The target was the DUF6894 domain-containing protein from Aureimonas sp. Leaf454, which may be shown here as a single domain.

Target sequence: MPRYFFHVVSTTGTVHDPEGSELADLDAALDEAIENARDAMSRSISRGHDVSRRDAIRICDEGGLVLRVVPYTDAILSDGD

Starting nanobody, numbered sequentially along the chain: QVKLEESGGGLVQAGRSLRLSCAASEHTSSLNGMGWFRQAPGKERESVAVIFSFEGLTSYADSVKGRFTISRDNAKKTLYLQMNSLKPEDTAVYYCAAVSSRNIRKYSWGQGTQVTVSS

Co-folded model of the target and the binder:
């Protein structure tokens, strides 16, 4: 199974994913990134903070190629399909 | 749904250059990202170069770094791939792809343009 890395990019820097996750395909990786973004935004709201509009998750392969970028705000827009 | 149309493919000698274009039905700045993918006979489709609206990030496959450059012109709704120092192994059908910010789970694909690099 391919390994995908989920790096969190913010205005203060990037929190790198040192381990990655073995997932079936990019669609599975995208689902995980969307869920992670939504969870992070939900936690911010629960603590009385606005959602971060400048944060994103970069989905990378083992070679470091950025396959997708999921801005937190785009994770919300994709839910209502 | 974003509609995409590739052009600029053809037959070219190794060491030469080609520039691919992809006309989009929407402004490129309204998209989550766009990219070029390629598929050689008997192989899986692979990502070549991608550009994201988030911070204008670009990323390249190792096999094309230093030779290919992705760019866009938002006013013309066009994505480009400048391919320099072409090699026979670059021979493939090249596809333009885009993802709308409104539905980041769905790719829109062009029909592809053939690039053939002769030795």
């Amino acid at each position: 199974m391919p390994r995908y890395f989920f790096h969190v990019v913010s205005t203060t820097g990037t929190v790198h994913d040192p381990e990655g996750s073995e997932l079936a395909d990019l669609d599975a990786a995208l689902d995980e990134a969307i869920e992670n973004a939504r969870d992070a935004m939900s936690r911010s709201i629960s603590r009385g903070h606005d959602v971060s509009r400048r944060d994103a998750i970069r989905i990378c392969d083992e070679g470091g190629l950025v396959l997708r970028v999921v801005p937190y705000t785009d994770a919300i827009l994709s839910d209502g399909d | 749904q974003v509609k995409l149309e590739e052009s600029g493919g053809g037959l070219v000698q190794a060491g030469r250059s080609l520039r691919l274009s992809c006309a989009a039905s929407e402004h490129t700045s309204s998209l989550n990202g766009m990219g070029w993918f390629r598929q050689a006979p008997g192989k899986e489709r692979e990502s070549v170069a991608v550009i994201f609206s988030f911070e204008g990030l670009t990323s390249y496959a190792d096999s094309v770094k230093g030779r290919f450059t992705i760019s866009r012109d938002n006013a013309k709704k066009t994505l480009y791939l400048q391919m320099n120092s072409l090699k026979p192994e670059d021979t493939a059908v090249y596809y333009c792809a885009a993802v709308s910010s409104r539905n980041i789970r769905k790719y829109s694909w062009g029909q592809g343009t053939q690039v053939t690099v002769s030795s």

Every structure and every verdict on binding reported here was computed, and none was measured.

Against the parent sequence, at this point the starting nanobody, the combination of p.Asn32Leu in CDR1 with p.Phe52Tyr and p.Ser59Asp in CDR2 was predicted to leave a far poorer binder. In the parent, the Asn32 side chain hydrogen-bonded to target Asp74 and to the backbone of target Val69. Phe52 packed against target Val66, Leu67, Arg68 and Val69, while Ser59 packed on Val66 and hydrogen-bonded to its backbone. The model could not place the edited binder reliably, so no replacement contacts could be read. One likely factor is that leucine cannot form the side-chain hydrogen bonds that asparagine made, but the three edits were not separated. The starting nanobody remained the parent.

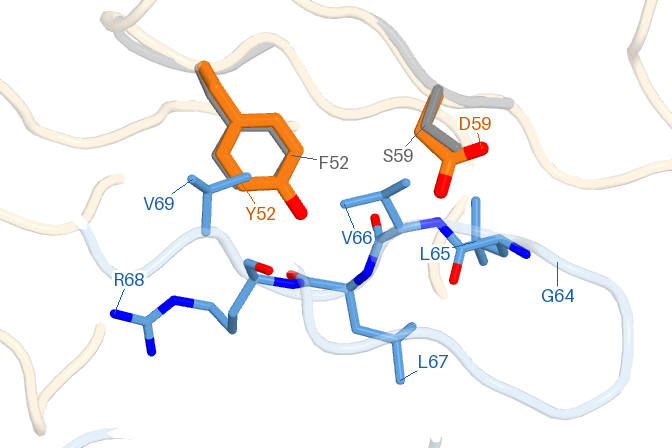
Binder edits p.Phe52Tyr and p.Ser59Asp, with the old side chains in gray, the new ones in orange and target residues including Val66, Leu67 and Arg68 in blue; the variant is laid onto the earlier design's pose. The close-ups each come from a single predicted structure, whose polar contacts are dashed; the text counts only contacts that most of the models share.

The next design joined p.Leu57Glu and p.Ser59Val in CDR2 with p.Ser101Arg in CDR3, and together, when compared with the parent sequence, they were predicted to produce tighter binding. Leu57 had packed on target Arg58 and Val66; Glu57 instead formed a salt bridge with Arg58. Val59 gave up the serine's hydrogen bond to the Val66 backbone and packed on target Leu65. Ser101 had made only marginal contact with target Asp74 and Leu77, whereas Arg101 packed on both, formed a salt bridge with Asp74 and hydrogen-bonded to Thr73. Some packing by Phe52 and Phe54 was lost. The two new pairings of opposite charge probably helped, although the share due to each edit is unknown. All three edits were carried into the new parent sequence.

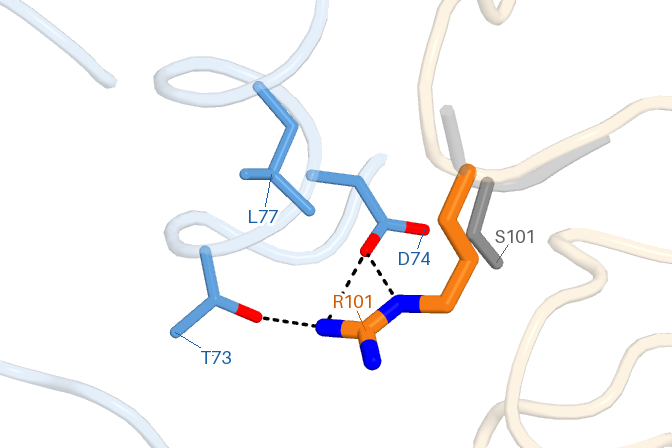
Binder edit p.Ser101Arg beside target residues Thr73, Asp74 and Leu77.

p.Gly33Met in CDR1, applied to this binder, was predicted to yield a tighter binder of the target. Gly33 had no steady contact with the target. Met33 packed on target Arg68, and neighboring Phe52 regained its packing on target Leu67. Because this edit was made alone, the predicted gain belongs to it. The likely reason is simple: glycine has no side chain to offer, while methionine supplies a long, largely apolar one. Met33 was kept in the parent sequence.

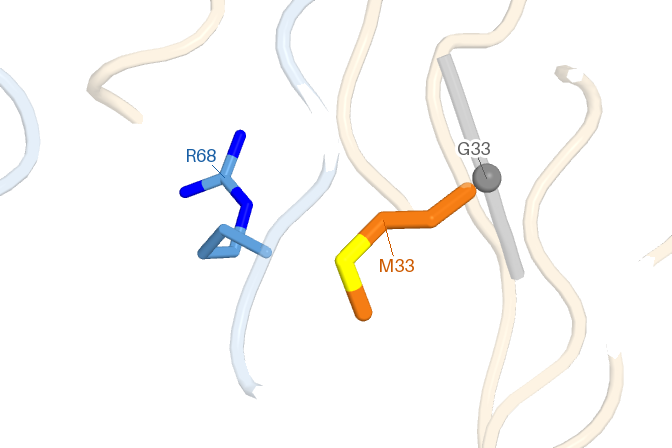
Binder edit p.Gly33Met beside target residue Arg68.

The predicted binding call for p.Phe52Ile in CDR2 with p.Asn103Gln and p.Ile104Val in CDR3 was a large loss. Phe52 packed across target Val66, Leu67, Arg68 and Val69. Ile104 packed on target Ile34, Val70 and Asp74, and its backbone hydrogen-bonded to Arg68; Asn103 merely grazed Ser78. No trustworthy arrangement emerged for the edited complex. Isoleucine is apolar but lacks phenylalanine's aromatic ring, and valine is smaller than isoleucine, so reduced packing is a plausible cause. Which edit mattered most cannot be told, and the parent sequence stood.

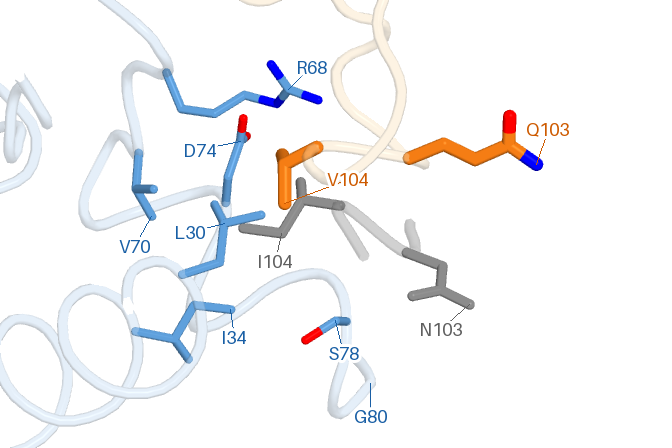
Binder edits p.Ile104Val and p.Asn103Gln near target residues Ile34, Arg68, Val70, Asp74 and Ser78.

Against the parent sequence, p.Phe54Leu in CDR2 together with p.Ile104Phe in CDR3 was predicted to leave a much poorer binder. Phe54 had packed on target Val9, Ala56, Val69 and Pro71, and Ile104 on Ile34, Val70 and Asp74. The prediction did not settle on a dependable pose, leaving the fate of these contacts open. Both replacements were apolar, so polarity does not explain the result; a mismatch in size or shape is a reasonable inference. Neither edit was carried forward.

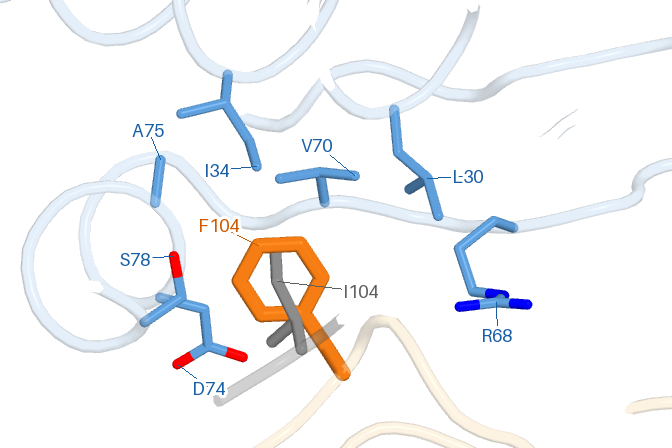
Binder edit p.Ile104Phe near target residues Leu30, Ile34, Val70, Asp74 and Ser78.

Combining p.Asn32Pro in CDR1, p.Phe54Tyr in CDR2 and p.Arg102Val in CDR3 was predicted, when compared with the parent sequence, to produce far looser binding. Asn32 supplied hydrogen bonds to target Asp74 and the Val69 backbone, and Phe54 filled an apolar patch formed by Val9, Ala56, Val69 and Pro71. Arg102 contributed a hydrogen bond between its own backbone and that of target Asp79. The new contacts could not be established with confidence. Proline's side chain cannot replace asparagine's hydrogen bonds, which may have contributed, but the edits were tested only as a group. The parent sequence was retained.

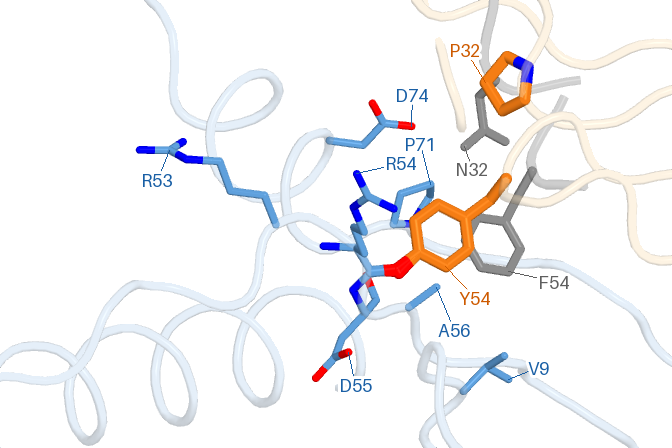
Binder edits p.Phe54Tyr and p.Asn32Pro near target residues Val9, Ala56, Pro71 and Asp74.

p.Phe54Val in CDR2 and p.Arg101Met in CDR3, applied together to this binder, were predicted to yield a far looser binder of the target. Phe54 had packed on target Val9, Ala56, Val69 and Pro71. Arg101 had bridged to Asp74, packed on it and hydrogen-bonded to Thr73. The modelled complex was too uncertain to show what succeeded those contacts. Valine is much smaller than phenylalanine, so a poorly filled apolar patch is one plausible reason, though the pair leaves the effects entangled. The parent sequence did not change.

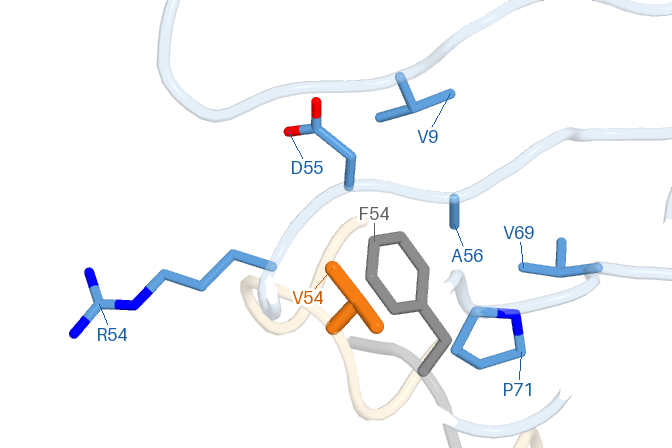
Binder edit p.Phe54Val near target residues Val9, Ala56, Val69 and Pro71.

The predicted binding call for p.Asn32Tyr in CDR1 with p.Arg101Lys in CDR3 was again a large loss. In the parent, Asn32 hydrogen-bonded to target Asp74 and the Val69 backbone, while Arg101 also engaged Asp74, along with Thr73. No firm pose was obtained for the pair. Tyrosine keeps a polar group but is far bulkier than asparagine, so crowding is possible; lysine preserves the positive charge at 101. This design alone could not assign the loss to either position, and both edits were dropped.

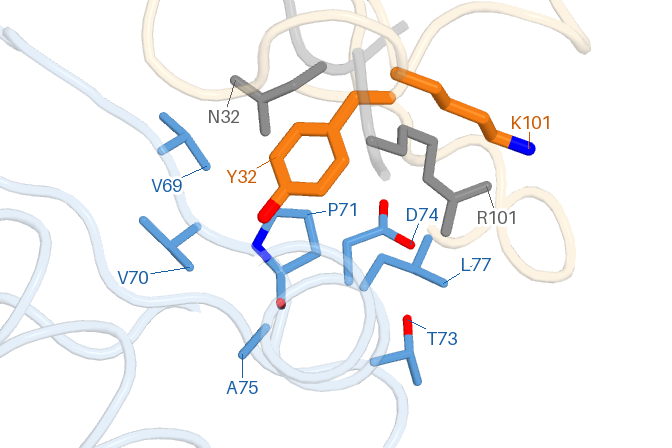
Binder edits p.Asn32Tyr and p.Arg101Lys near target residues Val69, Thr73, Asp74 and Leu77.

Against the parent sequence, p.Val50Leu in CDR2 was predicted to leave an essentially unchanged binder. Val50 had no steady contact with the target, and Leu50 reached only the fringes of Val66 and Leu67. Met33 meanwhile lost its packing on target Arg68. A small apolar-for-apolar change at the margin of the interface would be expected to matter little. The edit was not adopted.

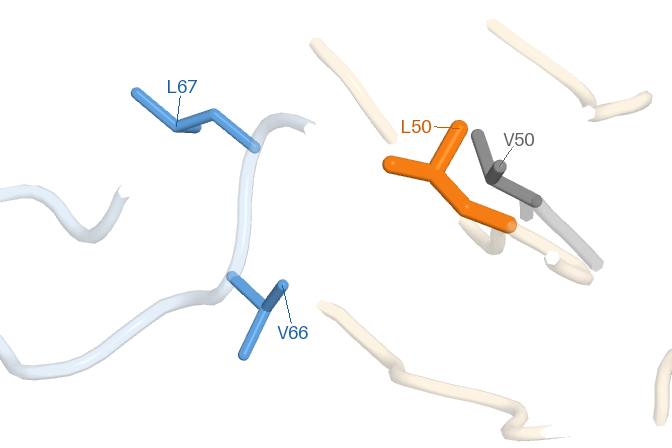
Binder edit p.Val50Leu near target residues Val66 and Leu67.

p.Arg105Met in CDR3, when compared with the parent sequence, was predicted to produce much looser binding. Arg105 had packed on target Leu30 and Ile34 and formed a salt bridge with Asp31, despite lying near the like-charged Arg38. Met105 held no steady target contact, and the whole binder shifted in the model. With only one edit made, the loss can be attributed to it: methionine has length but no charge, so it could not keep the salt bridge. Arg105 stayed in the parent sequence.

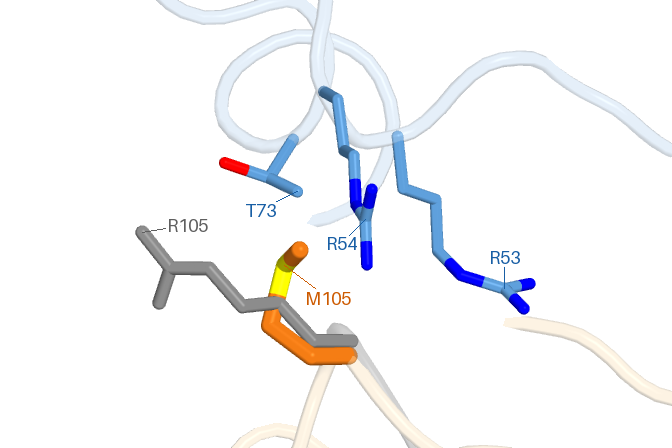
Binder edit p.Arg105Met, with the old binder laid onto the new pose, near target residues Arg53, Arg54 and Thr73.

p.Phe52Tyr in CDR2, now applied to this binder alone, was predicted to yield a far looser binder of the target. Phe52 packed on target Val66, Leu67, Arg68 and Val69, and the model offered no reliable picture of how Tyr52 would sit there. Tyrosine keeps the aromatic ring but adds a hydroxyl, so the likely difficulty is placing that extra polar group in a largely apolar contact. The parent sequence kept Phe52.

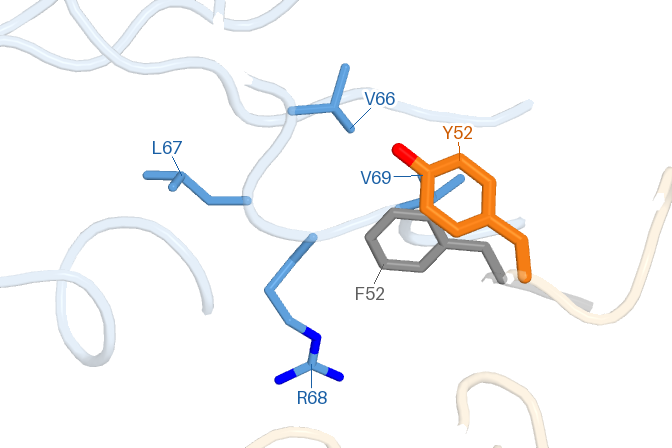
Binder edit p.Phe52Tyr near target residues Val66, Leu67, Arg68 and Val69, with the variant laid onto the earlier design's pose.

The predicted binding call for p.Phe52Met in CDR2 with p.Arg101His and p.Tyr107Glu in CDR3 was a large loss. Phe52 and Arg101 held their established contacts, with Val66 through Val69 and with Thr73 and Asp74 respectively; Tyr107 had only slight contact with target Arg68. The edited interface could not be resolved. Loss of the aromatic ring at 52 may have contributed, but the three effects cannot be separated. None of the edits was retained.

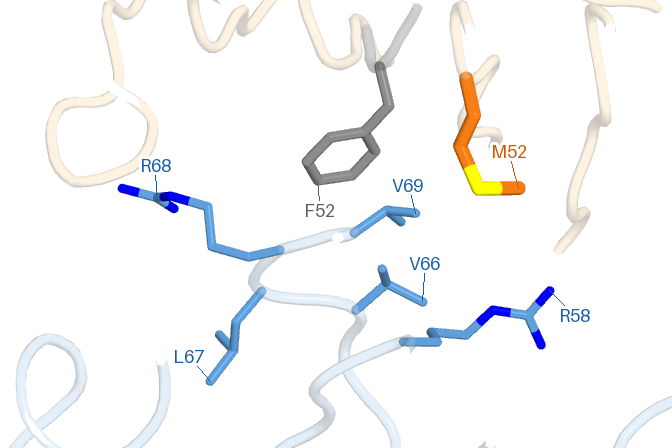
Binder edit p.Phe52Met near target residues Arg58, Val66, Leu67, Arg68 and Val69.

Against the parent sequence, p.Phe54Leu in CDR2 plus p.Arg101Leu in CDR3 was predicted to leave a far poorer binder. Phe54 had covered target Val9, Ala56, Val69 and Pro71, and Arg101 had paired with Asp74 and hydrogen-bonded to Thr73. The new pose was too doubtful to interpret. Leucine at 101 has no charge with which to answer Asp74, a probable handicap, but the contribution of position 54 remained unresolved. The parent sequence was left as it was.

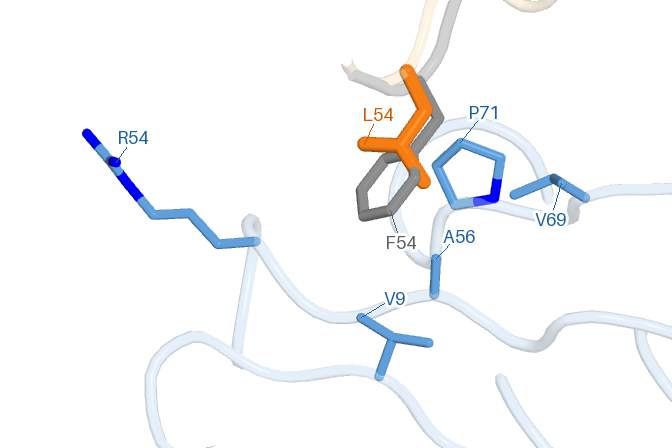
Binder edit p.Phe54Leu near target residues Val9, Ala56, Val69 and Pro71, with the variant laid onto the earlier design's pose.

Pairing p.Val59Ser in CDR2 with p.Arg105Lys in CDR3 was predicted, when compared with the parent sequence, to produce tighter binding. Val59 had packed on target Leu65; Ser59, the starting residue restored, packed on Val66 and hydrogen-bonded to its backbone. Lys105 kept the packing on Leu30 and Ile34 and formed salt bridges with both Asp27 and Asp31, where arginine had paired with Asp31 alone. The added polar and charged contacts offer a plausible explanation, without showing which edit did more. Both entered the new parent sequence.

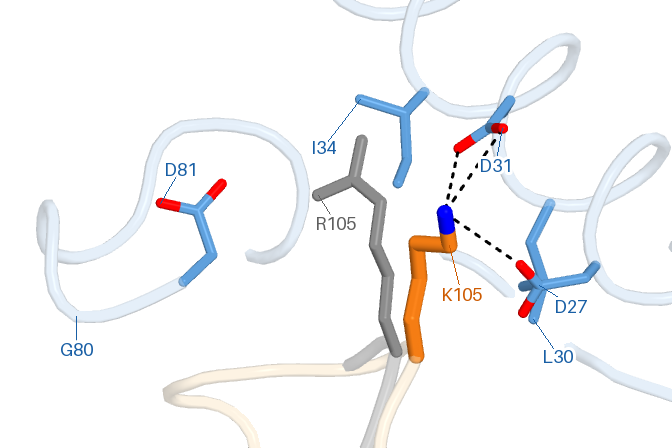
Binder edit p.Arg105Lys near target residues Asp27, Leu30, Asp31 and Ile34.

p.Phe52Met in CDR2, applied singly to this binder, was predicted to yield a looser binder of the target, a plain loss. Met52 still packed on target Val66, Arg68 and Val69 but lost Leu67, while Lys105 gained packing on Asp27. Here the pose could be read, and it suggests that a flexible apolar chain only partly replaces the aromatic ring. Phe52 was kept.

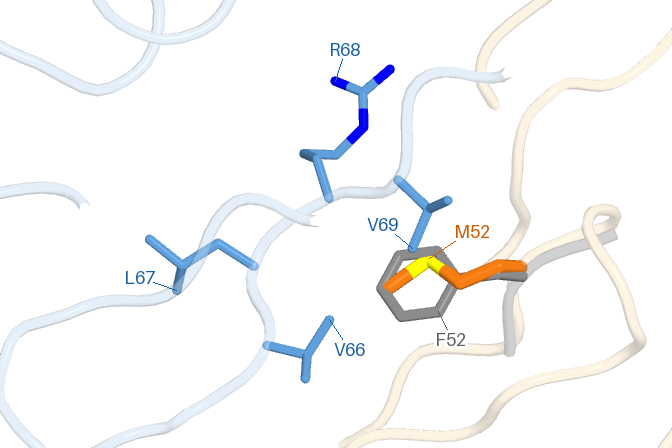
Binder edit p.Phe52Met near target residues Val66, Leu67, Arg68 and Val69.

The predicted binding call for p.Arg101Lys in CDR3 was essentially no change. Arg101 had packed on target Asp74, formed a salt bridge with it and hydrogen-bonded to Thr73; Lys101 retained only the packing. The listed contacts do not explain why so little was lost, though the preserved positive charge near Asp74 may have helped. The parent sequence kept Arg101.

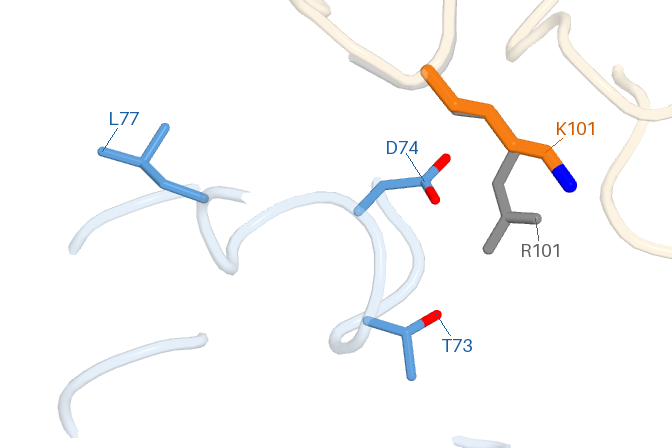
Binder edit p.Arg101Lys near target residues Thr73, Asp74 and Leu77.

Against the parent sequence, p.Asn32Trp in CDR1 with p.Val99Tyr and p.Lys105Asn in CDR3 was predicted to leave a far poorer binder. Asn32 now hydrogen-bonded to target Arg68 as well as to Asp74 and the Val69 backbone. Val99 packed on Arg68, and Lys105 bridged to Asp27 and Asp31. No secure pose was found. Asparagine at 105 lacks the positive charge those aspartates had faced, a likely but unisolated cause. The edits were rejected.

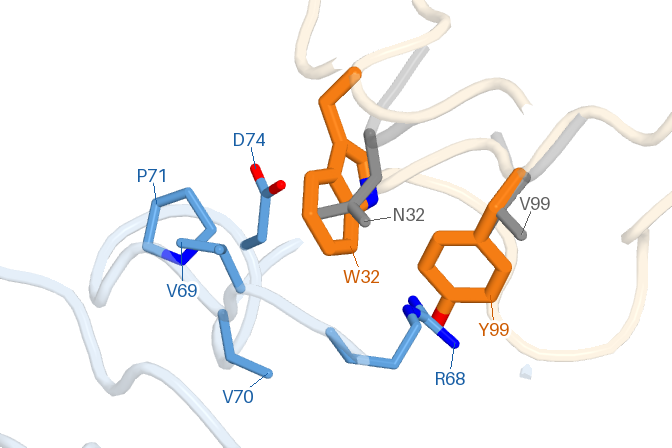
Binder edits p.Asn32Trp and p.Val99Tyr near target residues Arg68, Val69, Val70 and Asp74, with the variant laid onto the earlier design's pose.

The best design overall was therefore the parent sequence established by p.Val59Ser and p.Arg105Lys. It differed from the starting nanobody by p.Gly33Met, p.Leu57Glu, p.Ser101Arg and p.Arg105Lys, with Ser59 back in place, and was predicted to bind far better than the start.

Final nanobody: QVKLEESGGGLVQAGRSLRLSCAASEHTSSLNMMGWFRQAPGKERESVAVIFSFEGETSYADSVKGRFTISRDNAKKTLYLQMNSLKPEDTAVYYCAAVSRRNIKKYSWGQGTQVTVSS

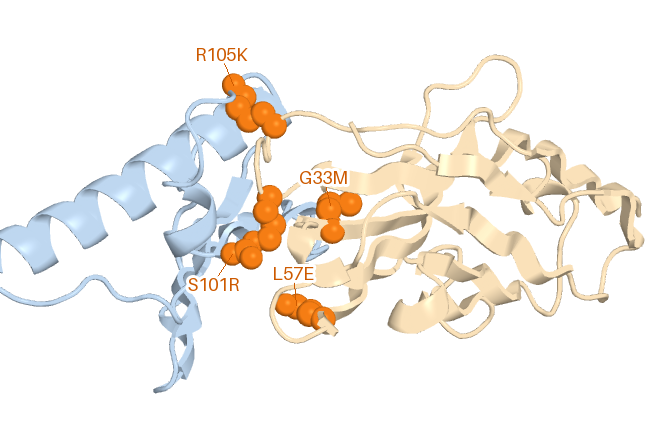
The whole final complex, with the target in pale blue, the binder in pale orange and the side chains that differ from the start as orange spheres.

Taken together, the predictions favored a binder that matched an apolar strip on the target and answered the charges around it. Phe52 was the clearest apolar anchor, lying over Val66 to Val69: tyrosine alone was strongly disfavored and methionine alone plainly so, which argues for an aromatic side chain without a hydroxyl. Phe54, set against Val9, Ala56, Val69 and Pro71, also looked best left alone, although its leucine, valine and tyrosine replacements were only ever tested alongside other edits. The same caution applies to Ile104, where neither valine nor phenylalanine appeared in a successful design.

Position 105 called for a positive charge facing Asp27 and Asp31. Methionine alone was strongly disfavored there, while lysine belonged to a favorable pair. Position 101 likewise suited a positive side chain near Asp74, with arginine and lysine predicted to be nearly equivalent in the final background. Glu57, opposite Arg58, was part of a favorable group, but its own contribution was not isolated.

At position 32, a compact side chain able to hydrogen-bond seemed preferable; leucine, proline, tyrosine and tryptophan all appeared in strongly disfavored combinations. Met33 added useful apolar contact with Arg68. Serine at 59 could hydrogen-bond to the Val66 backbone, yet valine was also present in an improved design, so that preference is tentative. The changes to avoid, on these predictions, are polar additions or loss of the ring at 52 and loss of positive charge at 105, with bulky or purely apolar replacements at 32 a more provisional warning.